Researcher: The target is a DUF6881 domain-containing protein from Chitinophaga.

Target sequence: MRYLKVIWMHNFDDEPQFIYSEIGDDAYELRKVEIYKDRSFGVASQEFEFGGTALADQQIPDVDAIAGDAEFLPKEITRDEFEDVWSGCINYLAKKR

Starting minibinder: MKKKIEEFIKTNEEVKEALKVMPKEVAESLERIVESQSLKALHFYAALVKQVVEDKEAREIIIKAFNALIDYYKELKSQ

In silico complex, binder last:
Amino acid sequence: MRYLKVIWMHNFDDEPQFIYSEIGDDAYELRKVEIYKDRSFGVASQEFEFGGTALADQQIPDVDAIAGDAEFLPKEITRDEFEDVWSGCINYLAKKR
Amino acid sequence: MKKKIEEFIKTNEEVKEALKVMPKEVAESLERIVESQSLKALHFYAALVKQVVEDKEAREIIIKAFNALIDYYKELKSQ
């Protein structure tokens, strides 16, 4: 299991600037959080999707391969760092009920 | 936007050259990415190509095509 944060440098309002991924040992994405310039977000898991975000249907590249794209600033993060972002989004959605 | 991307694939010399050497799995993945119209997926998959295509000559040709596609997607998004 690995956890990834990707900063994507662009000026489009309709593309995320931060992408957090939980990645299984088979390199497929299990959970994702996308955060936009206006601080809106999307989340996805195998069970649900919110905000237009969906799990990748391709394997996720290694951090070094992602770093080869000049628009990307990838970093491996801890499970706890991912869970903090994930739970923040999920708790926000639970409060809106 | 999908129609413009499909026409670009048919007419762009770098993409046409890449299609001749592209592994079937890569070609199928590109087709799904075009269907989804996702610039993000195109960027990530271009990074994956560097990792999974072992033939250096084919890899260079394919990456050149993906870069041309990325540039075209960005042009369309800016209109």
């Amino acid at each position: 299991m690995r956890y990834l944060k990707v900063i994507w440098m662009h000026n489009f309002d309709d593309e995320p600037q931060f992408i957090y991924s939980e990645i299984g040992d088979d390199a497929y994405e299990l959970r994702k959080v996308e955060i936009y310039k206006d601080r809106s977000f999307g989340v996805a898991s195998q069970e649900f999707e919110f905000g237009g975000t969906a799990l990748a249907d391709q394997q996720i590249p290694d951090v070094d391969a992602i770093a080869g794209d000049a628009e990307f600033l990838p970093k491996e993060i801890t499970r706890d760092e991912f869970e903090d972002v994930w739970s923040g989004c999920i708790n926000y959605l639970a409060k809106k009920r | 936007m999908k129609k413009k991307i499909e026409e670009f694939i048919k007419t762009n010399e770098e993409v046409k050259e890449a299609l001749k050497v592209m592994p079937k799995e890569v070609a199928e993945s590109l087709e799904r990415i075009v269907e989804s119209q996702s610039l993000k997926a195109l960027h990530f998959y271009a990074a994956l190509v560097k990792q999974v295509v072992e033939d250096k000559e084919a890899r260079e040709i394919i990456i050149k095509a993906f870069n041309a596609l990325i540039d075209y997607y960005k042009e369309l998004k800016s209109q």

Modeller: All structures and outcomes here are computed rather than measured, so any statement about binding is a prediction from a modelled interface.

Researcher: With the starting design as the reference, how does the binder fare with H43→P + Q51→I?

Modeller: It underperforms badly in silico, yielding no reliable complex. Both positions lie in binder helix 4. In the reference, H43 touches the target's W8 and F72 and hydrogen-bonds to its D69 and E71, while Q51 hydrogen-bonds to the backbone of target D62. Neither new side chain can make those bonds, and proline probably disrupts the helix too.

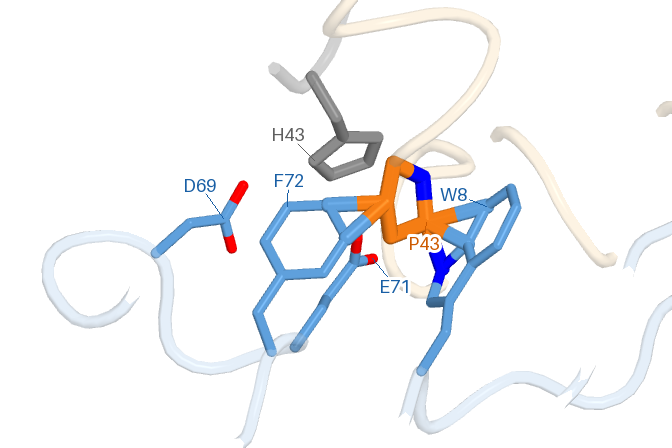
Binder H43→P beside target W8, D69, E71 and F72, with the old side chain gray, the new one orange and target residues blue. Here and below, any dashes link polar atoms that lie close in one sampled model; the discussion ignores those that don't recur across predictions.

Researcher: What about S29→P + K77→A?

Modeller: This candidate underperforms in silico. K77, in helix 5, forms salt bridges with the target's acidic loop residues D14 and E15, whereas alanine keeps only the contact with target F12. In helix 3, proline gives up serine's contact with target Q58. Either loss could contribute.

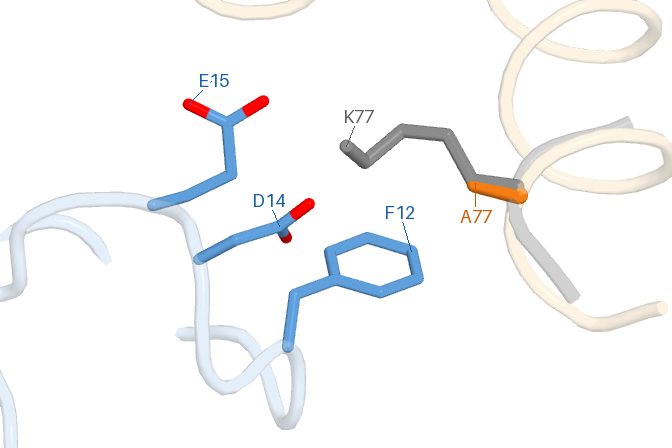
Binder K77→A with target F12, D14 and E15.

Researcher: And E25→D + K40→Q?

Modeller: That pair outperforms the reference in silico and replaces it. Position 25, in helix 3, stays clear of the target with either residue. K40, in helix 4, has a salt bridge to target E34 but also sits near the positive target K32. Glutamine keeps the contacts with target W8 and I19 without the charge, and binder F44 gains target I60 and P61 while losing I19. I infer that relieving the repulsion is worth more than the bridge.

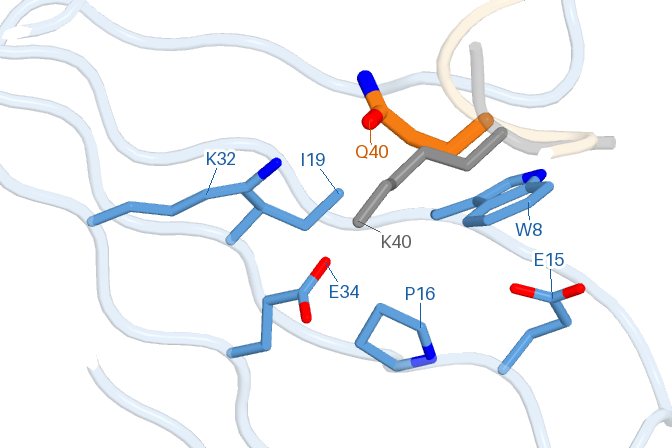
Binder K40→Q among target W8, I19, K32 and E34.

Researcher: Building on that, what does I33→V + K77→D do?

Modeller: It underperforms by a wide margin in silico, with no dependable binding mode. Aspartate puts a negative charge where lysine pairs with target D14 and E15, so repulsion is likely. Valine also shortens a helix 3 side chain that touches target Q58.

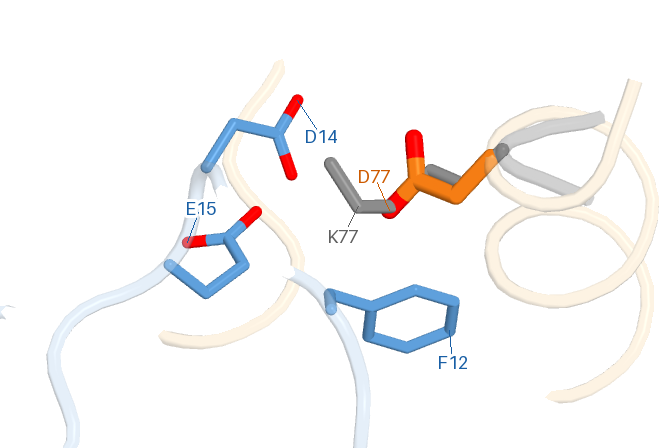
Binder K77→D laid onto the reference's pose, with target F12, D14 and E15.

Researcher: How does F44→E + A47→E compare?

Modeller: In silico it underperforms severely, and no credible complex forms. These helix 4 residues face a hydrophobic patch: F44 lies against target V6, I60, P61, I66 and F72, and A47 against P61 and A65. Burying carboxylates there would strip them of water with no positive partner to compensate.

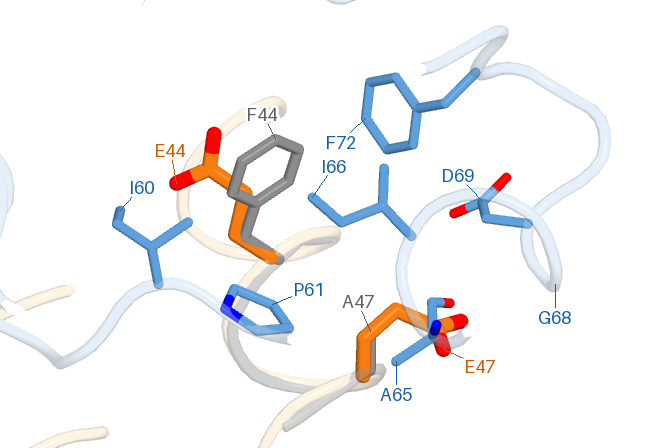
Binder F44→E + A47→E laid onto the reference's pose, with target I60, P61, A65, I66 and F72.

Researcher: What happens with L39→K + L48→I?

Modeller: The candidate greatly underperforms in silico, and its placement becomes uncertain. In helix 4, L39 rests against the target's aromatic W8 and F12, and L48 against its Q59 and P61. Lysine brings a charge to a greasy contact, while isoleucine branches closer to the backbone and may fit differently. The two effects can't be separated.

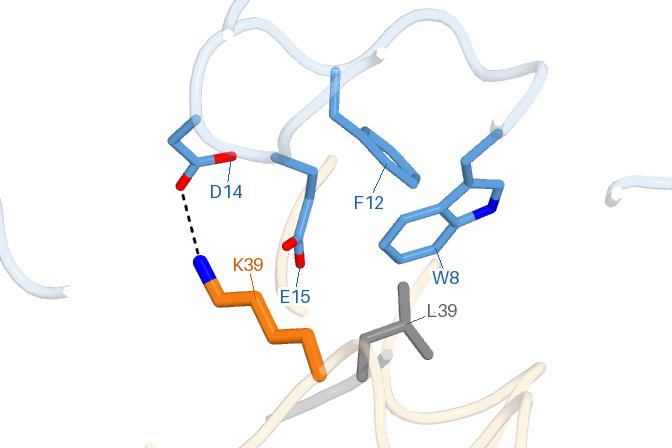
Binder L39→K near target W8, F12, D14 and E15.

Researcher: And S29→N + L39→E?

Modeller: It underperforms heavily in silico, again without a trustworthy complex. S29 only grazes target Q58, so suspicion falls on replacing the leucine beside target W8 and F12. Both charges now fare poorly at position 39, suggesting a need for a nonpolar residue, though each comes with a second mutation.

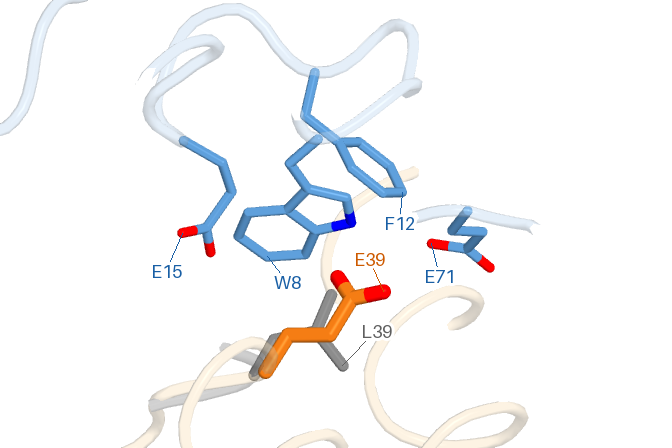
Binder L39→E laid onto the reference's pose, with target W8, F12, E15 and E71.

Researcher: What does Q40→K + L48→Y give?

Modeller: A candidate that underperforms in silico. Lysine restores the salt bridge to target E34, along with the proximity to target K32. Tyrosine keeps leucine's contacts and adds a hydrogen bond to target Q59. However, binder F44 shifts back from target I60 and P61 to I19, and binder A47 leaves target A65. The added polar bonds apparently don't make up for the repulsion and altered packing.

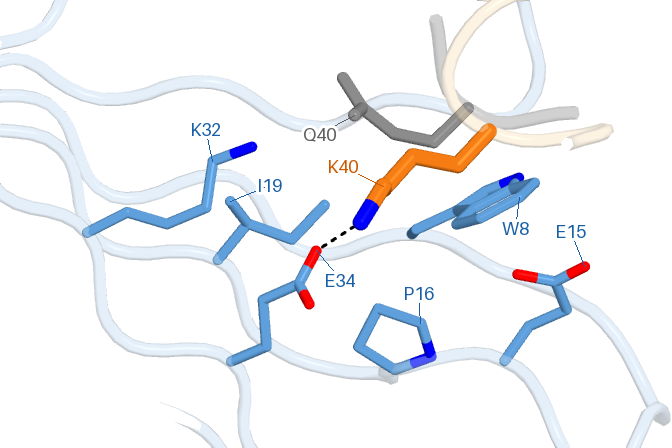
Binder Q40→K with target W8, I19, K32 and E34.

Researcher: How about Y45→L + Q51→E?

Modeller: It performs about level with the reference in silico and isn't kept. Leucine at 45, in helix 4, only brushes the target Q58 that tyrosine leans against. Glutamate retains glutamine's hydrogen bond to the backbone of target D62, but brings like charges together. Binder A41 gains a backbone hydrogen bond to Q58, so small gains and losses may cancel.

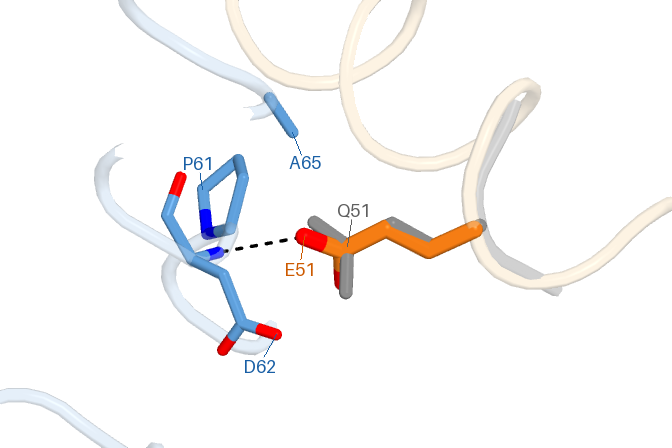
Binder Q51→E beside target P61, D62 and A65.

Researcher: What is the result of Q40→N + K77→G?

Modeller: It underperforms sharply in silico, with no convincing docked arrangement. Asparagine is shorter than glutamine and may not reach target W8 and I19 as well. Glycine removes the salt bridges to target D14 and E15, drops the F12 contact that even alanine keeps, and tends to loosen helices.

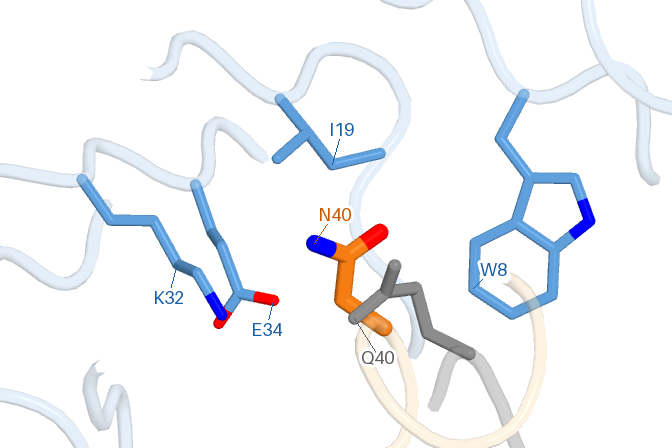
Binder Q40→N with target W8, I19, K32 and E34.

Researcher: And H43→M + D71→N?

Modeller: This one outperforms in silico and becomes the reference. Methionine gives up histidine's hydrogen bonds to target D69 and E71, but lies against target W8, E71 and F72. A flexible nonpolar chain plausibly suits those aromatic rings better. The binder's own position 71, in helix 5, makes no lasting contact either way, though removing its charge could help near an acidic target.

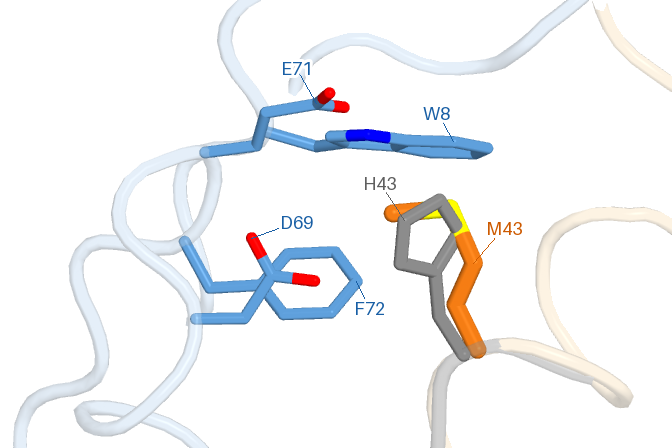
Binder H43→M among target W8, D69, E71 and F72.

Researcher: From there, how does Y45→E + A47→I do?

Modeller: In silico it outperforms the reference, so both mutations carry forward. Isoleucine keeps alanine's contacts with target P61 and A65 and extends to F72, apparently filling more of the hydrophobic patch. Glutamate replaces tyrosine's packing with a hydrogen bond to target Q58. Binder A41 and Q51 gain hydrogen bonds to target Q58 and D62 respectively, while a few peripheral contacts lapse. The credit belongs to the pair.

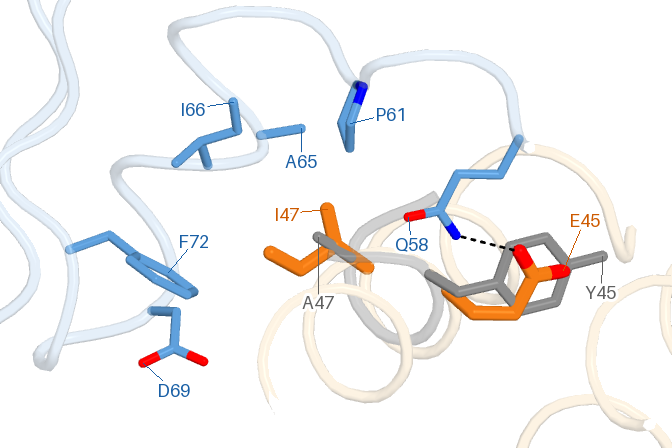
Binder A47→I + Y45→E with target Q58, P61, A65 and F72.

Researcher: What about A41→K + L48→M?

Modeller: It underperforms substantially in silico. Position 41, in helix 4, keeps its backbone hydrogen bond to target Q58. Methionine reaches target Q59 and I60 as well as leucine's P61, while binder F44 loses I60. Methionine may be crowding the phenylalanine, but the contacts don't explain so large a drop.

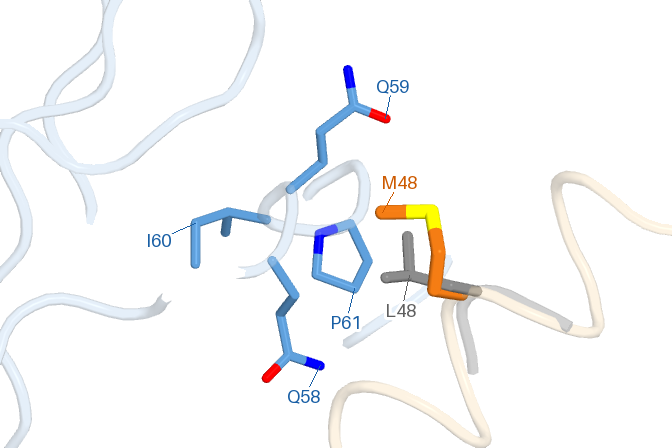
Binder L48→M beside target Q58, Q59, I60 and P61.

Researcher: How does Q40→K + N67→E turn out?

Modeller: The pair underperforms in silico. Position 67, in helix 5, stays off the interface. Lysine still touches target W8 and I19, but sits near target K32, this time without a bridge to E34. Each comparison of lysine with glutamine here favors glutamine, which fits charge repulsion, although a second mutation is always present.

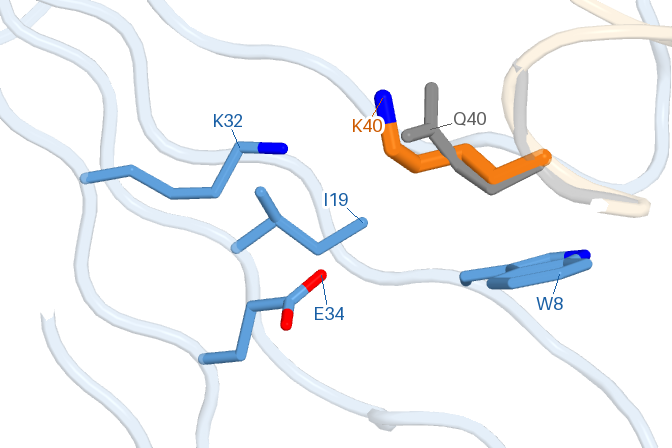
Binder Q40→K near target W8, I19, K32 and E34.

Researcher: And I33→R + L39→Y?

Modeller: In silico, this candidate underperforms by a long way. Isoleucine at 33 only skims target Q58, whereas arginine forms a salt bridge with target D57. But binder R32 loses its own bridge to D57, so this is merely an exchange. Tyrosine keeps target W8 and F12 and adds E15, while binder F44 loses target I66. The bulkier residues may unsettle the central packing.

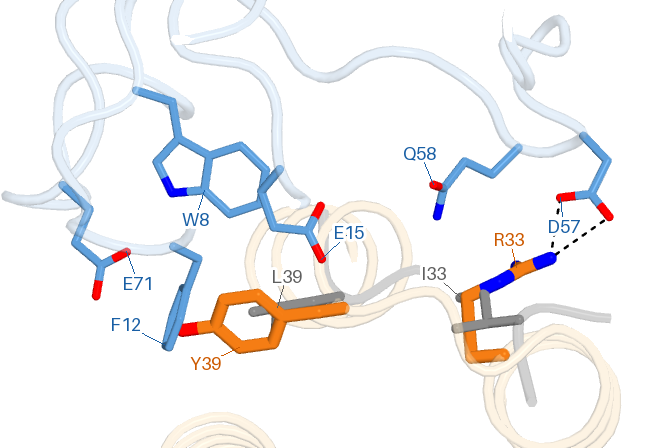
Binder L39→Y + I33→R with target W8, F12, E15, D57 and Q58.

Researcher: What does I47→A + Q51→E do?

Modeller: It underperforms drastically in silico, leaving no reliable complex. Alanine is probably too short to retain isoleucine's contact with target F72, and glutamate puts an acid where glutamine hydrogen-bonds to target D62. Yet A47 and E51 coexist without penalty in the earlier Y45→L + Q51→E candidate, so their cost seems to depend on the surrounding sequence.

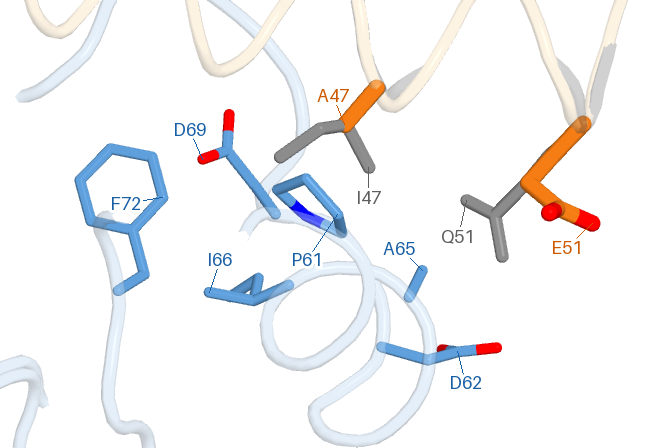
Binder Q51→E + I47→A laid onto the reference's pose, with target P61, D62, A65 and F72.

Researcher: Which design is best overall?

Modeller: The one carrying E25→D + K40→Q + H43→M + Y45→E + A47→I + D71→N. It far outperforms the starting design in silico, and its interface is predicted with confidence.

Final sequence: MKKKIEEFIKTNEEVKEALKVMPKDVAESLERIVESQSLQALMFEAILVKQVVEDKEAREIIIKAFNALINYYKELKSQ

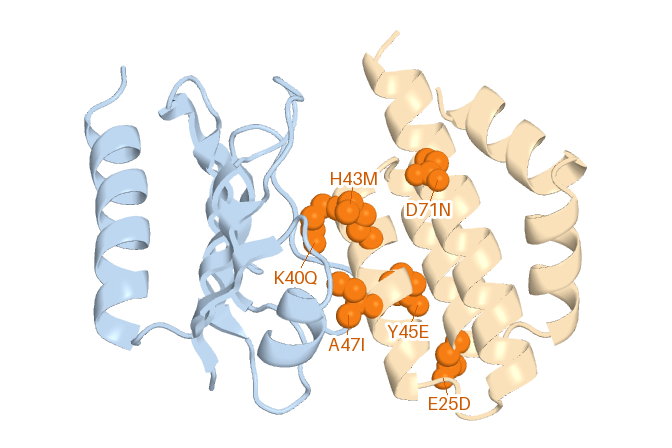
The final complex, with the target pale blue, the binder pale orange and side chains that differ from the start as orange spheres.

Researcher: What does this target want from a binder?

Modeller: The predictions favor a nonpolar face on binder helix 4. L39 covers target W8 and F12, and M43 meets W8 and F72. F44, I47 and L48 gather around target P61, with the phenylalanine also reaching I60, I66 and F72. Position 40 favors neutral glutamine near target K32.

Around that core, they favor hydrogen bonds from binder E45 and the A41 backbone to target Q58, and from binder Q51 to target D62. Positive side chains meet the target's acidic loops: R32 pairs with D57, K74 with E71, and K77 with D14 and E15.

Judging from paired mutations, the predictions disfavor charges at 39, 44 and 47, lysine at 40, proline within the helices, and losing the lysine at 77. No replacement for L39 or L48 appears in an improved candidate, and extra contacts offer little when they come at the expense of existing ones.